Substitutions in a minibinder against ribosomal protein S8

The target is ribosomal protein S8 from Cafeteria roenbergensis.

Target sequence: MILLNHLITVIKLAKKSGNKNIFIGIKSSFLCYDFLRILLRQGFIKNFREIKQKRKEGYVIEFRFDERGNNIIKNIQFVASNQVFSTVKISALWKKEKGQGLFILLTPQGLLTDIEARNSNVGGKLVSIIV

Starting binder sequence: MFSLKKIRQIVKEFIEEKDFNDLLILLIIFKFVNPKKYLEALRIMKEEIEKYGKDEKSKKFLEYLKEKLKEAENQ

Structure prediction before any mutation:
């Protein structure tokens, strides 16, 4: 997940700047696209677009801001642990509480949120935490 | 609805990145989380490595997959 780790790292740094938009110059990536779709449907970003031009490949991300002008993404991290969680351990993860965070897992069904994984009764590897 | 199309795309990405650690993790995920599809995941991974994995590390990982397929098919 090298490209996804790079995407998350750039988002983590870019959210601190207060810029409305960023461009992330990375190779076309199924995981990056699927991850950004999750952020969009969960309301952490306003929009994104993939650019597949010959000499400009990457993603344009439009951030979402709260009423105070702060980025909706308070923190985002890539999880380097190789730990695989069962459905039961996902529920325990919620109770130990990384707060109101969104957990994203790699599962046999691809990238799922913690809620989606629970609803599908599947476990997986924790990939990212977004607060 | 379960679909292996996403898994094939993810496997292709890991092979292109030479991310063999995450290929192993994906197999562990299938073995523990969806064992019914473990054999199919091994076959998909073998197919994608044969197609896109031209370097020596990919060829070594392909030999590992062949051994795991043999073990899984003998169960």
């Amino acid at each position: 997940m090298i490209l996804l780790n790079h995407l998350i790292t750039v988002i983590k740094l870019a959210k601190k700047s207060g810029n409305k938009n960023i461009f992330i110059g990375i190779k076309s990536s199924f995981l990056c696209y699927d991850f950004l779709r999750i952020l969009l449907r969960q309301g952490f970003i306003k929009n994104f677009r993939e650019i597949k031009q010959k000499r400009k490949e990457g993603y344009v991300i439009e951030f979402r801001f709260d009423e105070r002008g702060n980025n909706i993404i308070k923190n985002i991290q890539f999880v380097a642990s190789n730990q695989v969680f069962s459905t039961v351990k996902i529920s325990a993860l919620w109770k130990k509480e990384k707060g109101q965070g969104l957990f994203i897992l790699l599962t046999p069904q691809g990238l799922l949120t913690d809620i989606e994984a629970r609803n599908s009764n599947v476990g997986g590897k924790l990939v990212s935490i977004i607060v | 609805m379960f679909s292996l199309k996403k898994i094939r795309q993810i496997v292709k990405e890991f092979i292109e990145e030479k991310d063999f650690n995450d290929l192993l993790i994906l197999l562990i995920i299938f073995k523990f989380v969806n064992p019914k599809k473990y054999l199919e995941a091994l076959r998909i991974m073998k197919e994608e490595i044969e197609k896109y994995g031209k370097d020596e590390k990919s060829k070594k990982f392909l030999e590992y997959l062949k051994e795991k397929l043999k073990e899984a098919e003998n169960q």

All structures and effects described here come from computation, and none from experiment.

Note on trial 1, I10->L/E17->D: predicted binding goes down sharply. In the starting design, the binder's first helix rests I10 against target F30 and L31, while its E17 hydrogen bonds to the backbone of target I2. The variant cannot be placed on the target with confidence, so there are no new contacts to compare. Leucine branches differently and aspartate has less reach, and either could be responsible. The starting design remains the incumbent, the best so far.

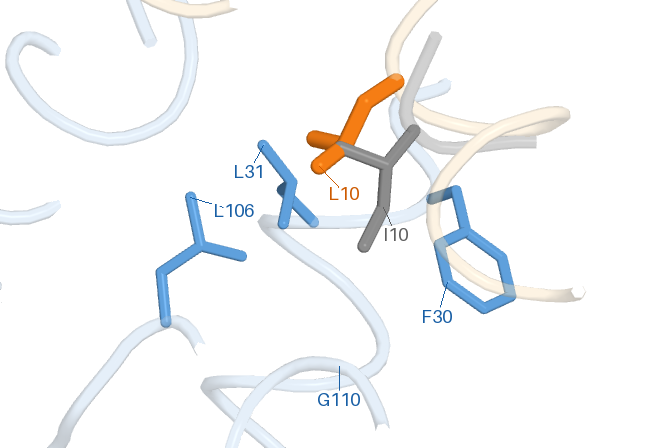
I10->L near target F30, L31 and L106, with the variant laid onto the earlier pose; in close-ups the old side chain is gray, the new one orange and the target's residues blue. In every panel, a dashed line is a polar contact in that particular model; the description keeps to bonds found in a majority of the models.

In trial 2, I7->Y is predicted to improve binding. Binder I7, in the first helix, lies against target P108. Tyrosine keeps that contact and adds a hydrogen bond between its own backbone and the proline's. Binder I10 also gains target L106, though binder I29 loses it. Aromatic rings pair well with proline, and this one may help seat the helix against the target loop. The variant becomes the incumbent, and Y7 is carried forward.

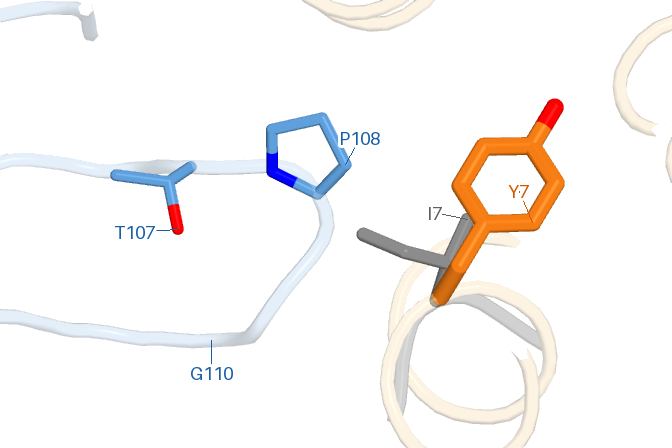
I7->Y beside target T107, P108 and G110.

Computed binding affinity following E17->D/I25->V, in trial 3, turns out much lower. Binder E17 hydrogen bonds to the backbone of target M1, I2 and L3, where the free NH groups at the start of a helix suit a carboxylate. The shorter aspartate gives this up for a salt bridge with target K27. In the binder's second helix, valine retains the contacts of I25 with target N82 and K125. The lost backbone bonds are a plausible cause, but the substitutions are not separated, and neither is kept.

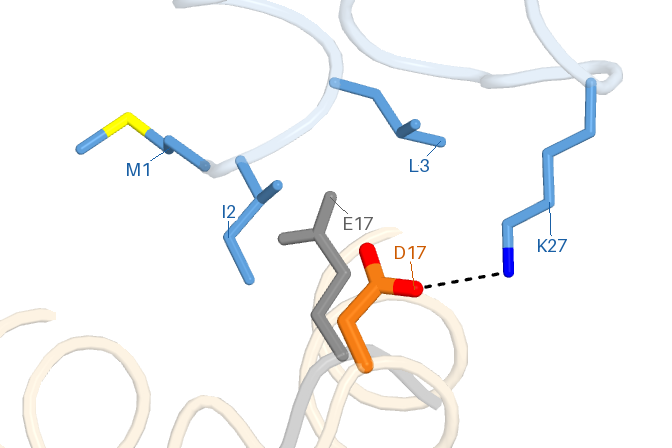
E17->D with target M1, I2, L3 and K27.

If L26->V is introduced into the binder, as in trial 4, binding to the target is expected to weaken. Binder L26, in the second helix, touches target P108, and valine touches both P108 and L106. Elsewhere, however, binder I10 leaves target L31 and L106 for G110, and binder D22 loses its hydrogen bond to target M1. The smaller side chain may unsettle its neighbors enough to outweigh the added contact. L26 stays.

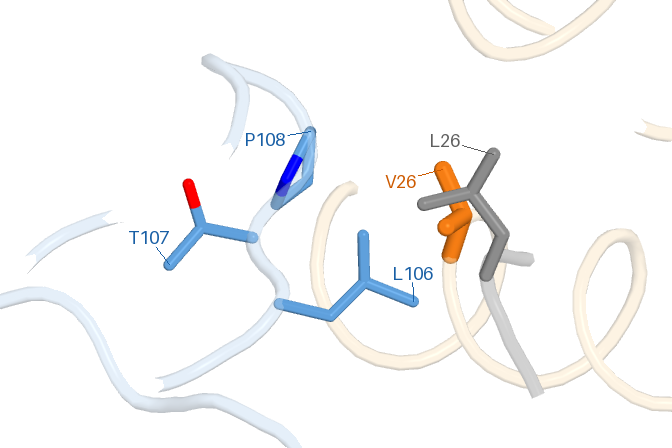
L26->V facing target L106, T107 and P108.

Against the incumbent, trial 5's F2->M/E16->A likely loses on binding by a wide margin. Near the binder's N-terminus, F2 leans on target Q109. Methionine keeps that contact and also takes up packing and a backbone hydrogen bond with target P108, the very interactions that binder Y7 now loses. Binder E16 only grazes target K27, and alanine has no lasting contact. Displacing Y7 may be costly, though the blame cannot be assigned to either substitution. Both are dropped.

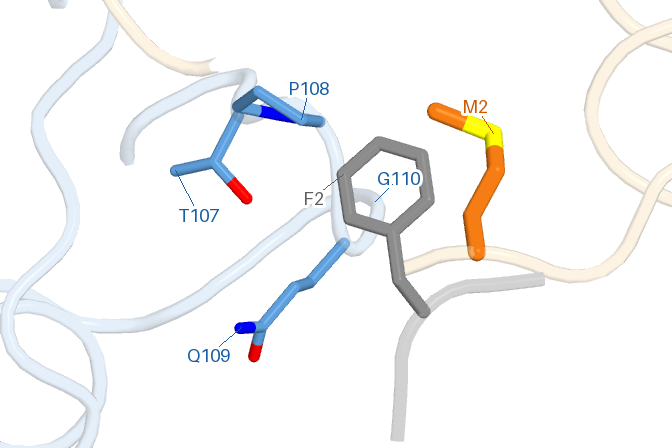
F2->M near target P108 and Q109, with the old binder laid onto the new pose.

In trial 6, the F14->Y variant's predicted engagement with the target fades drastically. Binder F14 projects from the first helix into a hydrophobic patch formed by target M1, L31 and L106. With tyrosine, no reliable bound arrangement emerges. The only chemical difference is a hydroxyl, which suggests that the patch lacks either room or a hydrogen-bonding partner for it. F14 is retained.

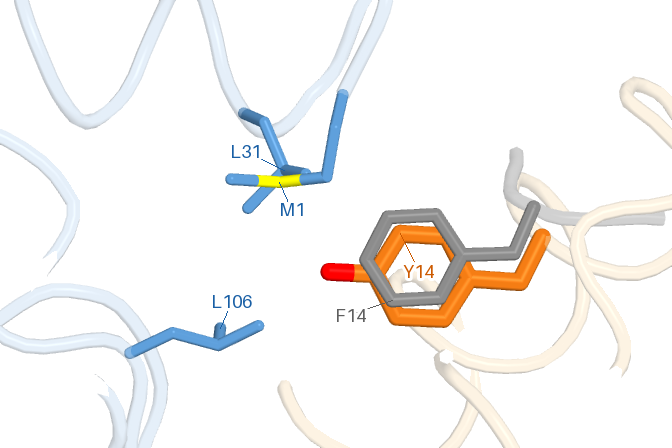
F14->Y among target M1, L31 and L106.

Note on trial 7, D22->E: predicted binding stays about where it was. From the second helix, binder D22 forms a salt bridge with target K125 and a hydrogen bond to the backbone of target M1. Glutamate preserves the bridge and exchanges the hydrogen bond for packing against M1. Either acid appears able to reach the flexible lysine. The incumbent keeps D22.

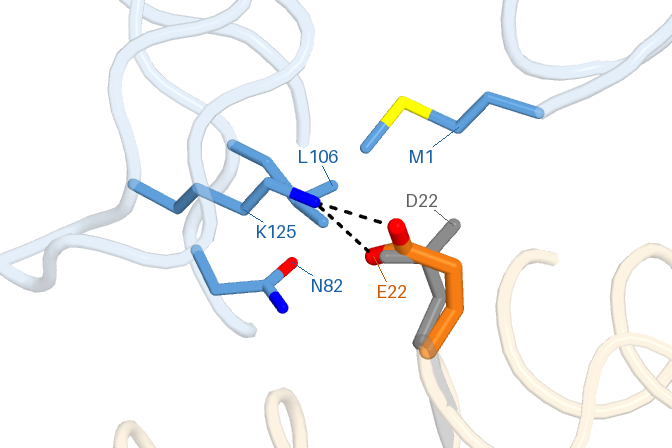
D22->E with target M1, L106 and K125.

In trial 8, I29->T weakens modelled binding. Binder I29, further along the second helix, nestles against target V84, P108 and G124. Threonine holds only P108, and binder Y7 and L26 lose their respective hydrogen bond and packing with that proline. Threonine branches as isoleucine does but is smaller and polar, so it probably covers this largely nonpolar surface less well. It is not adopted.

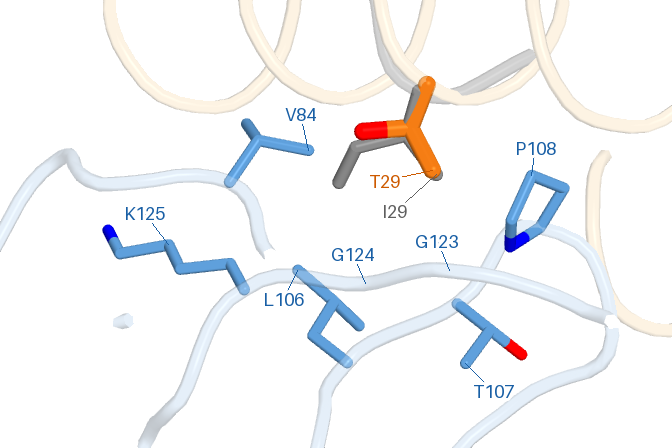
I29->T near target V84, P108 and G124.

Predicted binding affinity following F14->M, in trial 9, turns out lower. Where binder F14 spans target M1, L31 and L106, methionine reaches only L106. It is hydrophobic, but its narrow, flexible chain lacks the breadth of a ring. Taken with the tyrosine result, this suggests a site that needs a broad and wholly nonpolar side chain. Phenylalanine stays.

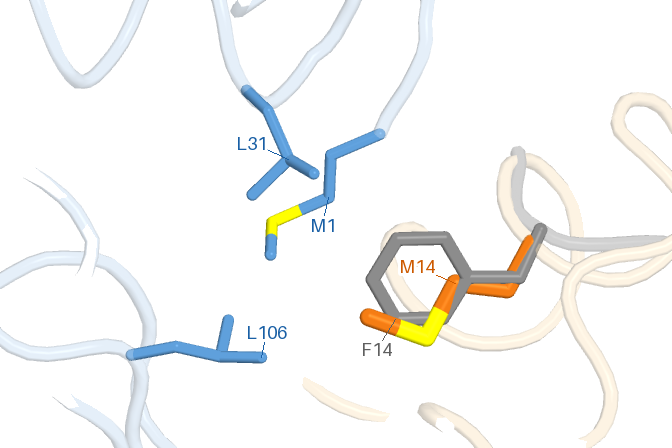
F14->M with target M1, L31 and L106.

If I25->L is introduced, as in trial 10, binding to the target is predicted to weaken. Both side chains lie against target N82 and K125, so their own contacts do not explain the result. Nearby, binder N21 loses its hydrogen bond to target N82, binder D22 its salt bridge to target K125, and binder L26 its contact with target P108. Moving the branch point may shift how the second helix sits. The incumbent is unchanged.

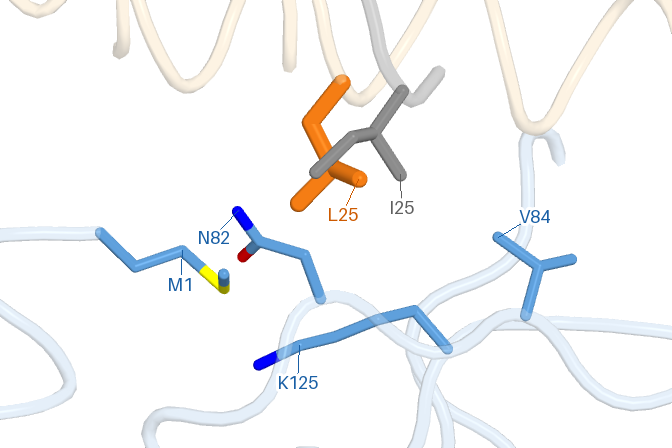
I25->L beside target N82, V84 and K125.

Against the incumbent, trial 11's K6->R likely ties on binding. Binder K6, early in the first helix, runs along target F30 and Q109. Arginine does the same and adds a salt bridge with target D34 and a hydrogen bond to the Q109 backbone. It also brings positive charge close to target R37, while binder I10 loses target L31 and L106. The gains and costs seem to cancel, and lysine remains.

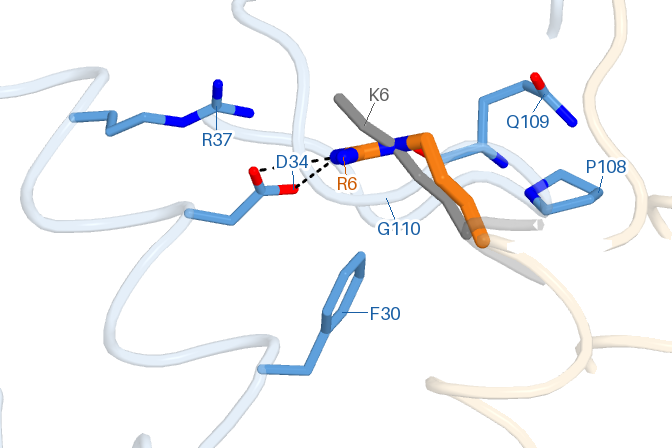
K6->R with target F30, D34, R37 and Q109.

In trial 12, the Q9->L/L26->I variant's engagement with the target likely intensifies. Binder L9 meets target F30 as glutamine did, but offers the ring a fully nonpolar surface. Binder I26 extends the old contact with target P108 to L106 and T107, although binder I10 loses target L31. Isoleucine may combine valine's branching with the bulk that valine lacks. Neither substitution is tested alone, so the credit belongs to the pair. This becomes the incumbent, carrying Y7, L9 and I26.

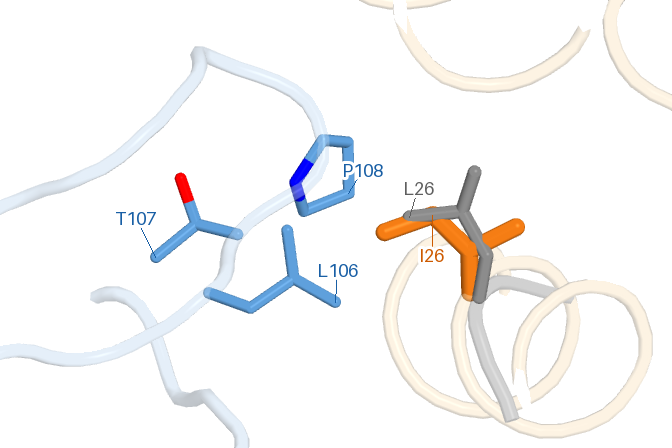
L26->I facing target L106, T107 and P108.

Note on trial 13, E17->I/I25->Y: predicted binding drops steeply. Isoleucine has no side-chain group to replace the hydrogen bonds from binder E17 to the backbone of target M1, I2 and L3. Tyrosine puts a much larger group where binder I25 meets target N82 and K125. The model finds no trustworthy placement for the variant, so lost bonds and crowding are both only possible explanations. The pair is discarded.

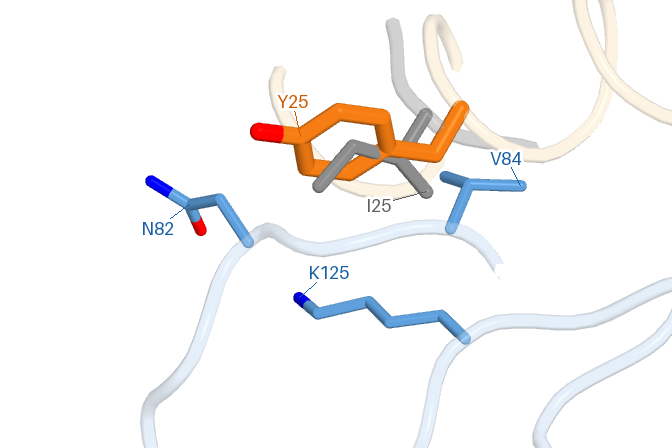
I25->Y near target N82, V84 and K125.

In trial 14, K6->R, now made in the newer incumbent, has no appreciable effect on predicted binding. The binder's arginine again adds a salt bridge with target D34 and a hydrogen bond to the backbone of target Q109, and here both it and lysine sit near target R37. Binder Y7 loses its backbone bond to target P108, and binder I10 trades target L106 for Q109. Extra polar contacts again bring no net benefit, so K6 stays.

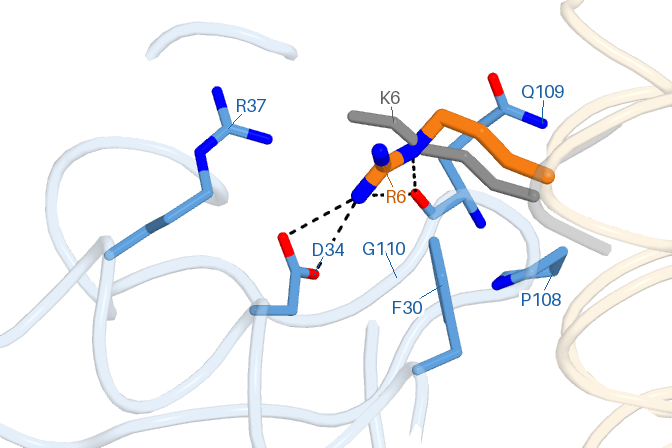
K6->R with target D34, R37, P108 and Q109.

Computed binding affinity following D19->N, in trial 15, turns out essentially unchanged. Binder D19, in the loop between the helices, hydrogen bonds to the backbone of target M1, whereas asparagine only brushes that residue. Losing both the charge and the bond with so little effect suggests that this contact contributes little, perhaps because water competes for it. D19 is left in place.

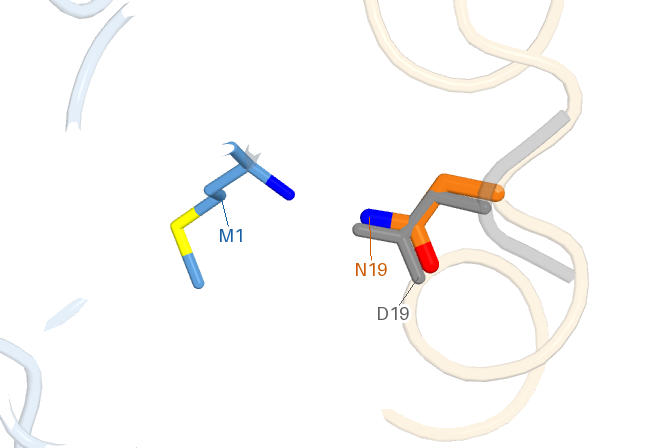
D19->N next to target M1.

If D22->T/F30->A is introduced into the binder, as in trial 16, binding is expected to weaken greatly. Threonine gives up the salt bridge from binder D22 to target K125 and makes only faint contact with target M1 and L106. The binder's own F30, in the second helix, lies against target P108, which alanine scarcely reaches. Binder Y7 also loses its backbone bond to that proline. The lost charge pair and the lost ring could each contribute, and neither substitution is carried forward.

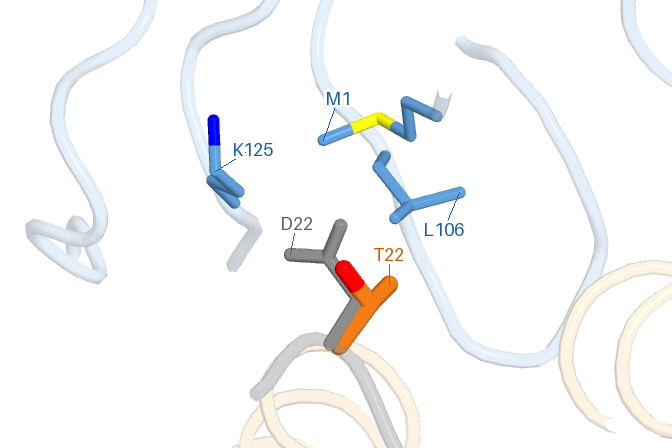
D22->T with target M1, L106 and K125.

Against the incumbent, trial 17's F30->A/V33->Y likely ties on binding. Alanine at binder position 30 again all but loses target P108. Near the end of the second helix, binder V33 touches target V122, while tyrosine also reaches target T87 and G123 and hydrogen bonds to the T87 backbone. These additions may offset the missing ring, or that ring may matter little; the pair cannot tell us which. The incumbent stands.

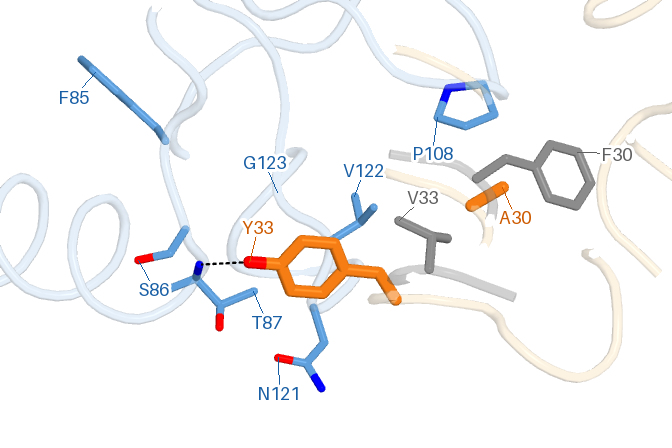
V33->Y and F30->A with target T87, P108, V122 and G123.

In trial 18, the F14->M/F30->W variant's predicted engagement with the target fades markedly. Methionine at binder position 14 again keeps target L106 but loses M1 and L31. Tryptophan at binder position 30 still meets target P108, yet binder Y7 loses its backbone bond there and binder I29 loses target V84. The drop exceeds that for F14->M alone, hinting that the bulkier ring adds a cost, although the incumbent differs between those trials. Neither substitution is kept.

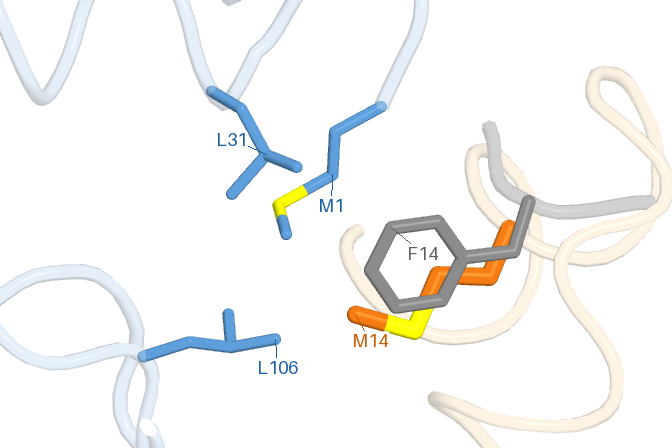
F14->M beside target M1, L31 and L106.

The best design overall is that of trial 12, with I7->Y/Q9->L/L26->I. It is predicted to bind far better than the starting design, and its interface is modelled with confidence.

Final binder sequence: MFSLKKYRLIVKEFIEEKDFNDLLIILIIFKFVNPKKYLEALRIMKEEIEKYGKDEKSKKFLEYLKEKLKEAENQ

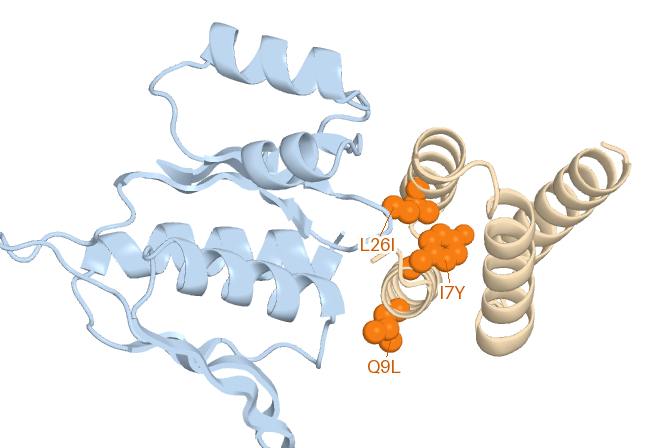
The whole final complex, with the target pale blue, the binder pale orange and the side chains that differ from the start shown as orange spheres.

For this target, the predictions favor close nonpolar packing supported by a few well-placed acids. They prefer phenylalanine at binder position 14, against target M1, L31 and L106, and tyrosine at position 7, against target P108. In the second helix they favor isoleucine at binder position 25, beside target N82 and K125, and at position 29, over target V84 and P108. Isoleucine at binder position 26, along target L106 to P108, is favored jointly with leucine at position 9, against target F30.

The predictions also support keeping binder E17 at the target's N-terminal backbone and an acid at binder position 22 for target K125, though every variant that removes these contacts directly carries another substitution. Arginine at binder position 6 and asparagine at 19 appear tolerated without gain. The changes to avoid, as modelled, are a hydroxyl or a slimmer chain at binder position 14, leucine at 25, valine at 26 and a small polar residue at 29.